Side-chain edits in a minibinder against an ACT domain protein

The target, an amino acid-binding ACT domain protein from Desulfurellales: MDRAKFKIPQISVFIENKKGRFYSVTRVLKEAGVNIRAMSLADTMDFGILRFVVDKPKEAYDALVDANFIVKKNDVMAIAIKDECGGLSELLKTISDLDLNVEYMYTFVNAMENKAVMLFRFEDIDKAIESLHKEGVELLTEQFFKEI

The starting binder, 82 residues long: EELFMDFSIEELAQIYLKIKEFAEEEGIPESEIKKVLDSMGEIVRKNSREPKDVPVIDESGKVKIARLFFDENDKLKFEIIN

Structure prediction before any mutation:
């Protein structure tokens, strides 16, 4: 199994003045021709980490570095969940039963028809890919985010 | 808690400097600064307990050398050593 295709590049950006700096991030991405596919803000008062998955991760990274933001690329997984009652709960139980550690998760902005898509940061992404794939969990590839 | 897990030590040093500069400018409470830096310390400690000297860029664009280390109370500290 080629695990690399299931590793989705995420961009993480530190912002120190959320109100003004959040807009600046979006403007930099717009000017670079980059589309945001999923986004999450984790914060504490005036400081935050903006996390996103985009169609053009290299371009996003380079543009944000050039704009003097503190930026990091990390690998996450994208998991499709049936859009029905208990779908997420069933997935989280499977994750727990496999003894996988989730660091954080957030939702995909443009969901598939009849399915929700969630982004997961795992402590051990290789173990997570192998275990979840074996269980028949629907994993999405990086190509998915480039084509929509 | 896991705000800073995404970043390398070099990036965390830069973030530390920005937090201090912004907090001074805006009068942000010491209690909030302490909470944020404790979260960063958890991530740094997991990587290494040894002091690290890393480059940072201050608000004027000048490159400086910062030392990240843990004091006797196991608190993350930052100082410019040039």
């Amino acid at each position: 199994m080629d695990r690399a295709k299931f590793k989705i590049p995420q961009i993480s950006v530190f912002i120190e003045n959320k109100k003004g700096r959040f807009y600046s991030v979006t403007r930099v991405l717009k000017e670079a021709g980059v589309n945001i596919r999923a986004m999450s803000l984790a914060d504490t008062m005036d400081f935050g980490i903006l996390r996103f998955v985009v169609d053009k991760p290299k371009e996003a990274y380079d543009a944000l570095v050039d704009a003097n933001f503190i930026v990091k690329k990390n690998d996450v997984m994208a998991i499709a969940i049936k859009d029905e009652c208990g779908g997420l709960s069933e997935l989280l139980k499977t994750i727990s039963d496999l003894d996988l550690n989730v660091e954080y998760m957030y939702t995909f902005v443009n969901a598939m028809e009849n399915k929700a898509v969630m982004l997961f940061r795992f402590e051990d992404i290789d173990k997570a890919i192998e275990s979840l794939h074996k269980e028949g969990v629907e994993l999405l590839t990086e190509q998915f985010f480039k084509e929509i | 808690e896991e705000l800073f897990m995404d970043f390398s030590i070099e990036e965390l040093a830069q973030i530390y400097l920005k937090i201090k500069e912004f907090a001074e400018e805006e009068g942000i409470p010491e209690s909030e600064i302490k909470k944020v830096l404790d979260s960063m310390g958890e991530i740094v400690r997991k990587n290494s307990r040894e002091p690290k000297d890393v480059p940072v860029i201050d608000e004027s664009g000048k490159v400086k050398i910062a030392r990240l280390f843990f004091d006797e109370n196991d608190k993350l500290k930052f100082e410019i050593i040039n």

The site lies mostly on the target's strands and neighbouring loops. Target F14, F47, I49 and I70 offer a hydrophobic surface, while S12, R51, Y104 and R121 form a polar, positively charged patch. The binder meets them mainly with its N-terminal loop and first helix. All structures and outcomes here are computed predictions, untested by experiment.

1. D6N+I28H is built from the starting design and is predicted to be the weaker binder. Binder D6, in the N-terminal loop, forms salt bridges with target R51 and R121 and hydrogen bonds with S12 and Y104, while binder I28, in a later loop, rests against target D46. The variant cannot be placed reliably. Losing the aspartate's charge is a plausible cause, though I28H may contribute.

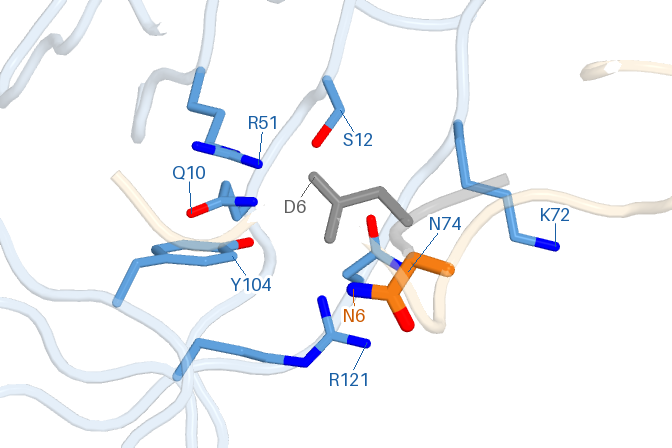
D6N overlaid on the earlier pose near target S12, R51, Y104 and R121, with the old side chain gray, the new one orange and target residues blue. Each close-up shows one of several predicted models, with close polar atoms joined by dashes; only those that persist from model to model count as bonds in the text.

2. L3S+M5E is expected to bind less tightly than the current lead, still the starting design. In the binder's loop, L3 touches target A42, D43 and I49, and M5 lies against target E103, Y104 and R121. The new contacts are uncertain, but serine offers less hydrophobic surface, and glutamate could be repelled by target E103.

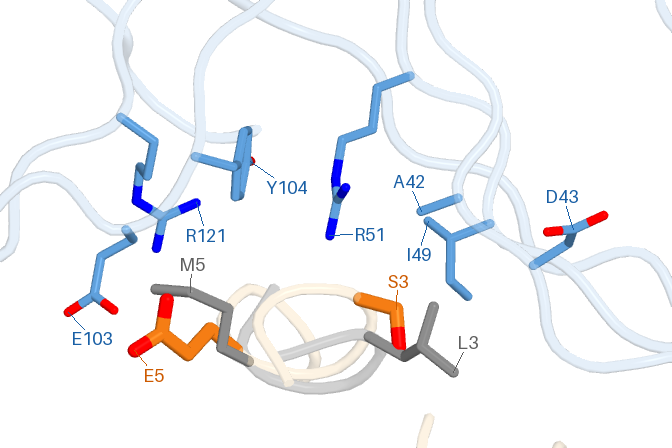
L3S+M5E overlaid on the earlier pose, with target A42, I49, E103 and Y104.

3. K18R, in helix 1, gives a predicted gain in affinity. Arginine keeps the lysine's packing against target F14 and I70, adds contact with E16 and hydrogen-bonds to the backbone of target N68. Its longer reach and extra donors probably outweigh the binder contacts lost elsewhere, D6 packing with target N74 and E11 with target K72. The like charge of target R21 remains nearby. This candidate becomes the current lead.

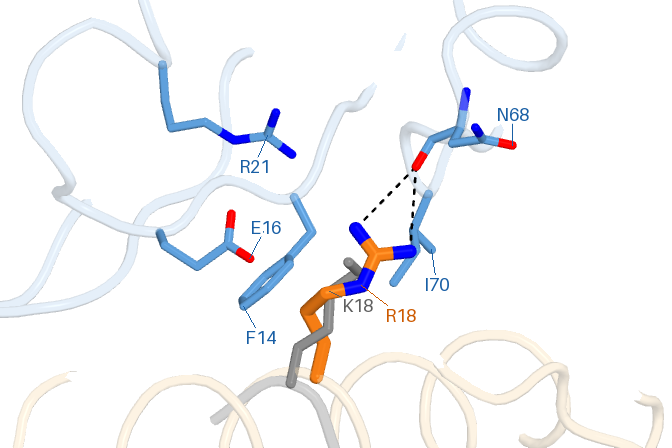
K18R beside target F14, E16, R21, N68 and I70.

4. F7S+R18L, made from that new lead, is modelled as a far weaker binder. Binder F7 normally extends from the loop onto target S12, I49 and K72. No dependable arrangement emerges for the variant. Serine cannot replace the ring's bulk, and leucine's side chain cannot hydrogen-bond to target N68, so either edit could be costly.

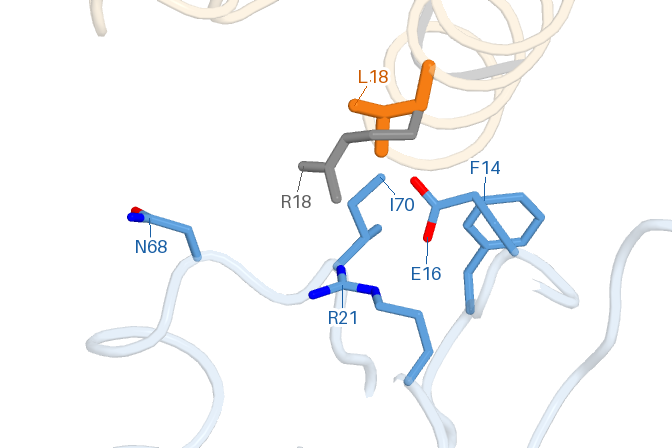
R18L overlaid on the earlier pose, with target F14, E16, N68 and I70.

5. D6Q+F22Q is predicted to bind much less tightly than the current lead. Binder F22, on helix 1, lies against target E16, K18 and F47. Where the glutamines would sit is unresolved, but the pair removes both that aromatic ring and the negative charge facing target R51 and R121. Their effects cannot be separated here.

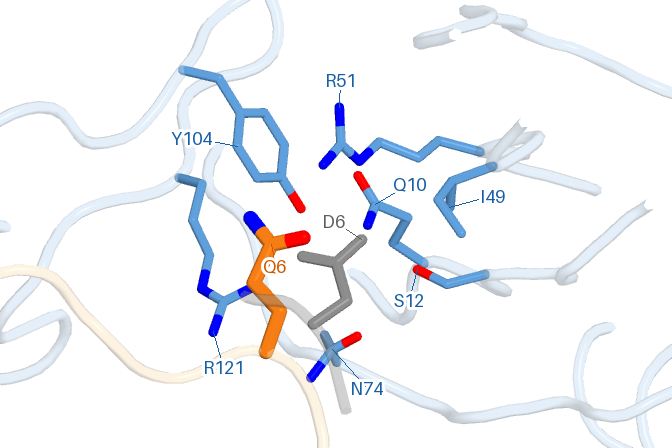
D6Q overlaid on the earlier pose, with target S12, R51, Y104 and R121.

6. E2M+F22S shows a computed loss in affinity. Binder E2 only grazes target R51, whereas M2 makes a backbone hydrogen bond to it. Binder S22, however, holds none of the phenylalanine's contacts. The binder's loop also adjusts: L3 and F4 meet target F47, and F4 leaves target F14. The missing ring is the likelier cause, although it is not tested alone.

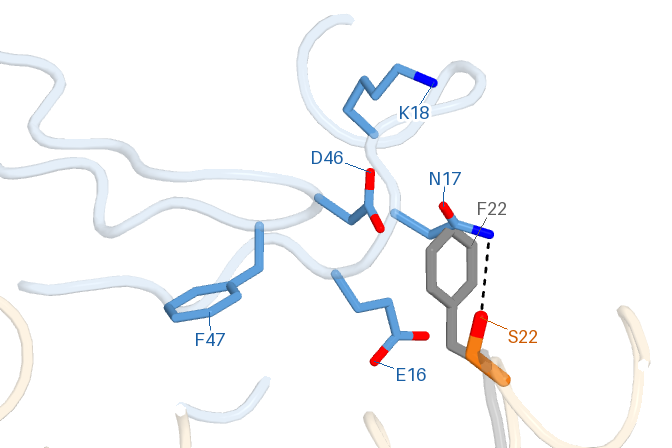
F22S beside target E16, K18 and F47.

7. I15W, built from the current lead, is by prediction much the weaker binder. Binder I15 sits on helix 1 against target F14 and I70, and with tryptophan there the binding geometry becomes uncertain. Both residues are hydrophobic, so the likely problem is fitting a large, rigid ring into a space that suits isoleucine.

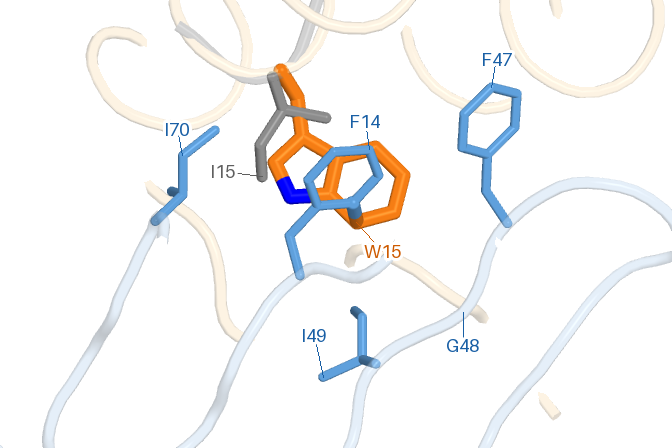
I15W beside target F14, F47, I49 and I70.

8. M5D+E11L is expected to hold the target far less tightly. In the current lead, binder M5 contacts target E103 and Y104, and binder E11, on helix 1, contacts target I70. The variant has no trustworthy placement. As in candidate 2, an acid near target E103 may be unfavorable, but again a second edit clouds the reading.

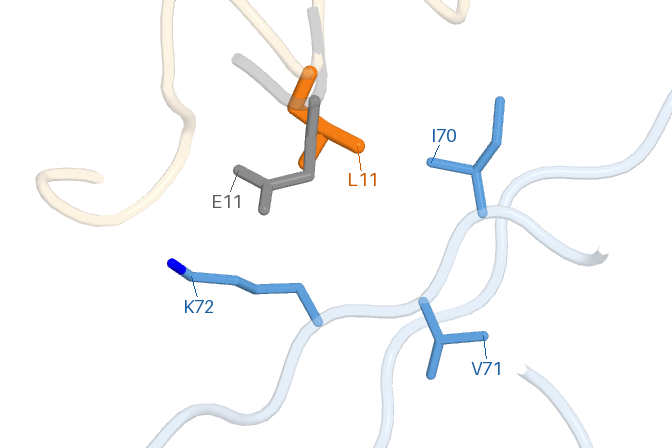
E11L overlaid on the earlier pose, with target I70, V71 and K72.

9. F7L+F22R brings a large predicted loss in affinity. The binder gives up two rings, one against target S12, I49 and K72, the other against target E16, K18 and F47, and the replacements' contacts are unclear. Leucine may cover the first surface poorly, while arginine would bring positive charge near target K18.

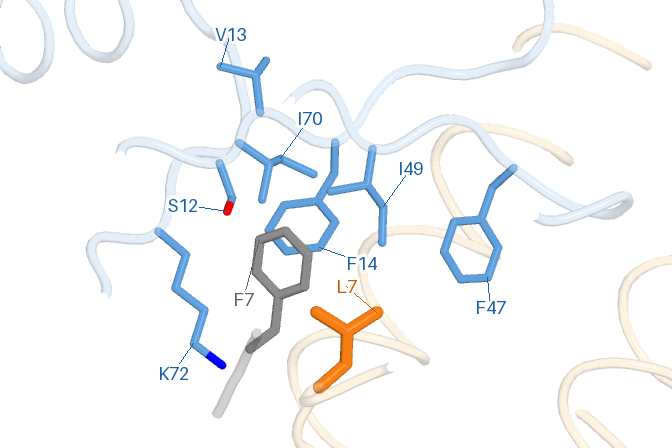
F7L beside target S12, F14, I49 and K72.

10. L3V, made from the current lead, is modelled as the weaker binder. Leucine in this loop position reaches target A42 and I49, but valine keeps only A42. Being one carbon shorter, it apparently cannot span both, which suggests that reach matters here as well as hydrophobicity.

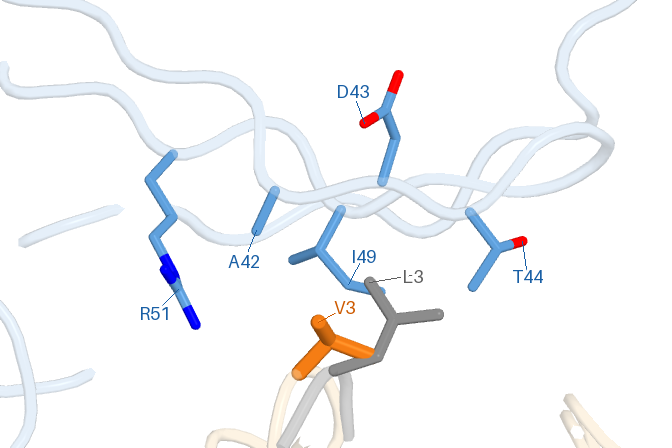
L3V beside target A42 and I49.

11. Taken alone, E2N is predicted to bind more tightly than the current lead. The glutamate only brushes target R51, and the asparagine has no lasting target contact, so the benefit looks indirect. Binder E1 now forms a salt bridge with target R51 and touches Y104, while target F14 gains binder F7 and loses binder F4. The loop may simply settle better. E2N is carried forward with K18R.

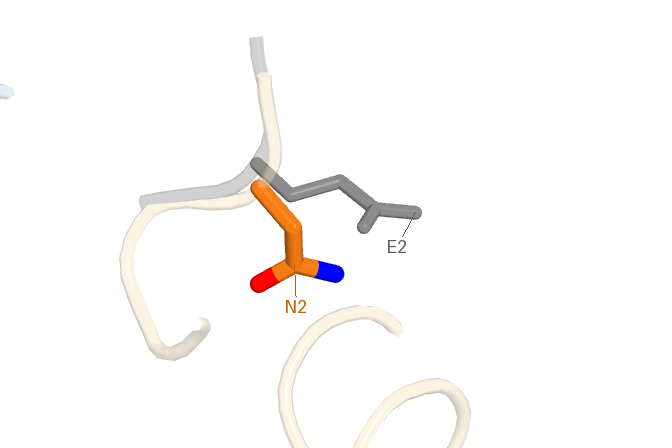
E2N, with no target residue near enough to be drawn.

12. E1S+F7M gives a large computed drop in affinity. Before the edits, binder E1 pairs with target R51, and binder F7 touches target S12, F14, I49 and K72. Afterwards the complex is too uncertain to read. Serine cannot keep the salt bridge, and flexible methionine may be a poor substitute for a flat ring.

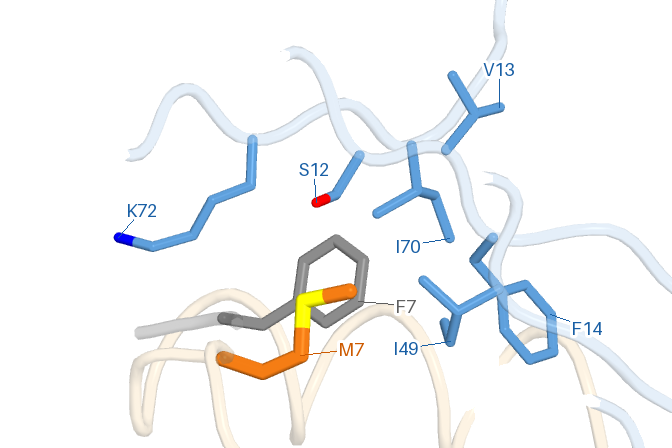
F7M beside target S12, F14, I49 and K72.

13. E1S+S8Q, built from the same lead, is predicted to be the stronger binder. Binder S1 gives up target R51 and Y104 for a glancing contact with E103, and loop position 8 only skims target K72 before and after. Binder E11 gains a salt bridge to target K72, which may help, though the edited residues' own contacts do not explain the gain. Both edits join the current lead. Since E1S is tolerated here, F7M probably drives the loss in candidate 12.

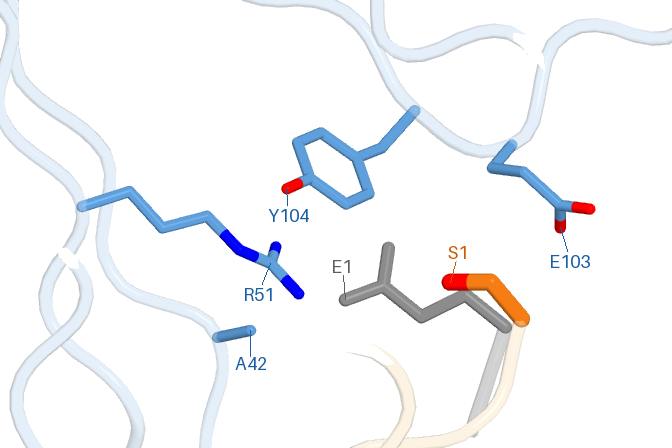
E1S beside target R51, E103 and Y104.

14. E11F+F22H is expected to bind far less tightly than the current lead. Binder E11 now lies against target I70 and K72, and phenylalanine cannot preserve its salt bridge. Histidine at binder position 22 offers target F47 a smaller, more polar ring. With no reliable structure for the variant, both remain possible causes.

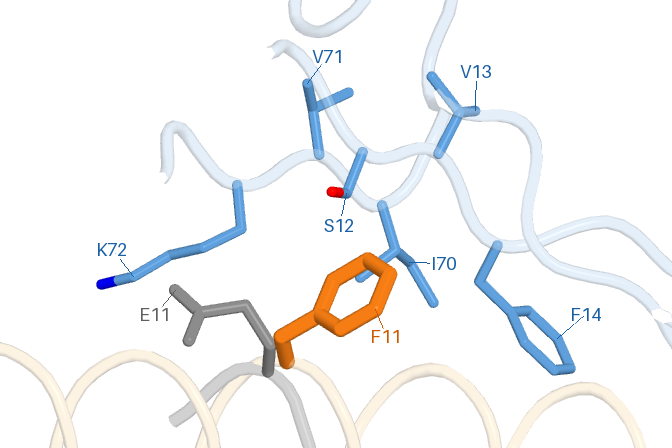
E11F overlaid on the earlier pose, with target F14, I70 and K72.

15. I15L shows a large predicted loss in affinity. Leucine still touches target F14 and I70, but binder F7 and R18 both lose contact with target F14. Moving a single branch point seems to disturb the packing around that ring. Together with I15W, this suggests that the position needs a particular shape.

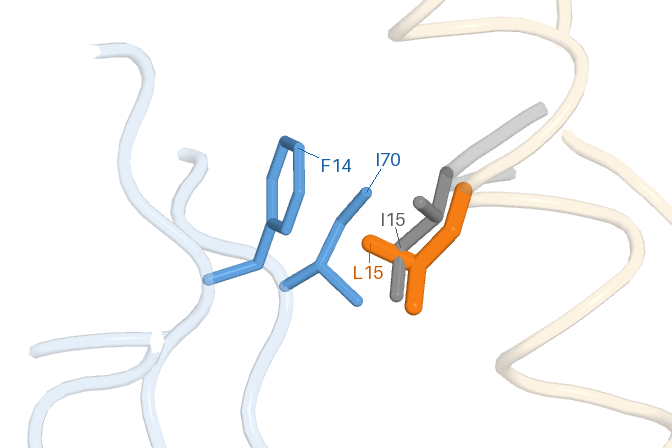
I15L beside target F14 and I70.

16. R18F, made from the current lead, is modelled as the weaker binder. Phenylalanine keeps target F14 and E16, trades I70 for F47, and loses the hydrogen bond to target N68. Removing the like charge near target R21 apparently does not compensate, so arginine stays.

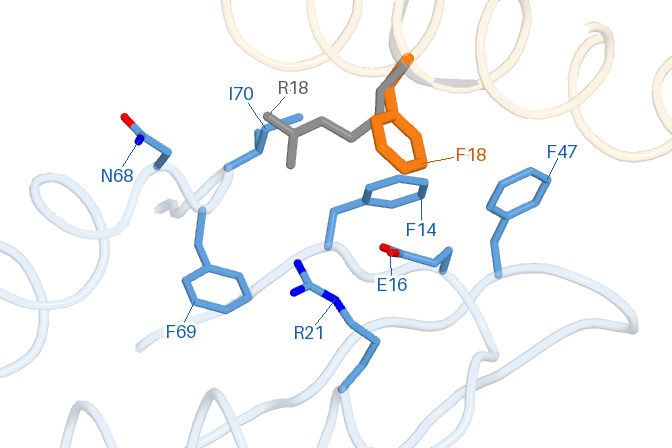
R18F beside target F14, E16, F47, N68 and I70.

The best design overall is candidate 13, carrying E1S+E2N+S8Q+K18R: SNLFMDFQIEELAQIYLRIKEFAEEEGIPESEIKKVLDSMGEIVRKNSREPKDVPVIDESGKVKIARLFFDENDKLKFEIIN

It is predicted to bind far better than the starting design, and its interface is modelled with confidence.

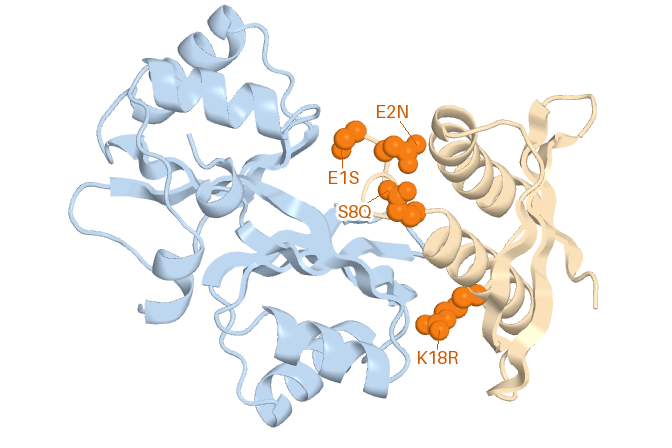
The whole final complex, with the target pale blue, the binder pale orange and side chains that differ from the start as orange spheres.

In the binder's N-terminal loop, the predictions favor aspartate at position 6, where it can pair with target R51 and R121 and hydrogen-bond to S12 and Y104. Around it they favor hydrophobic residues: leucine at 3 to reach target I49, methionine at 5 against target Y104, and phenylalanine at 7 against target F14 and I49. Binder positions 1, 2 and 8 make little direct contact and accept neutral polar residues.

On helix 1, they favor isoleucine at 15 against target F14 and I70, arginine at 18 to combine packing with a hydrogen bond to target N68, phenylalanine at 22 against target F47, and glutamate at 11 opposite target K72. Single edits support the choices at binder positions 2, 3, 15 and 18, while the others rest on paired edits and are less certain.

The changes to avoid in the binder, by these predictions, are neutralizing D6, placing an acid at 5, shortening L3, replacing the rings at 7 and 22, and swapping E11 or R18 for a hydrophobic residue. At position 15, even the conservative step from isoleucine to leucine is predicted to cost a great deal.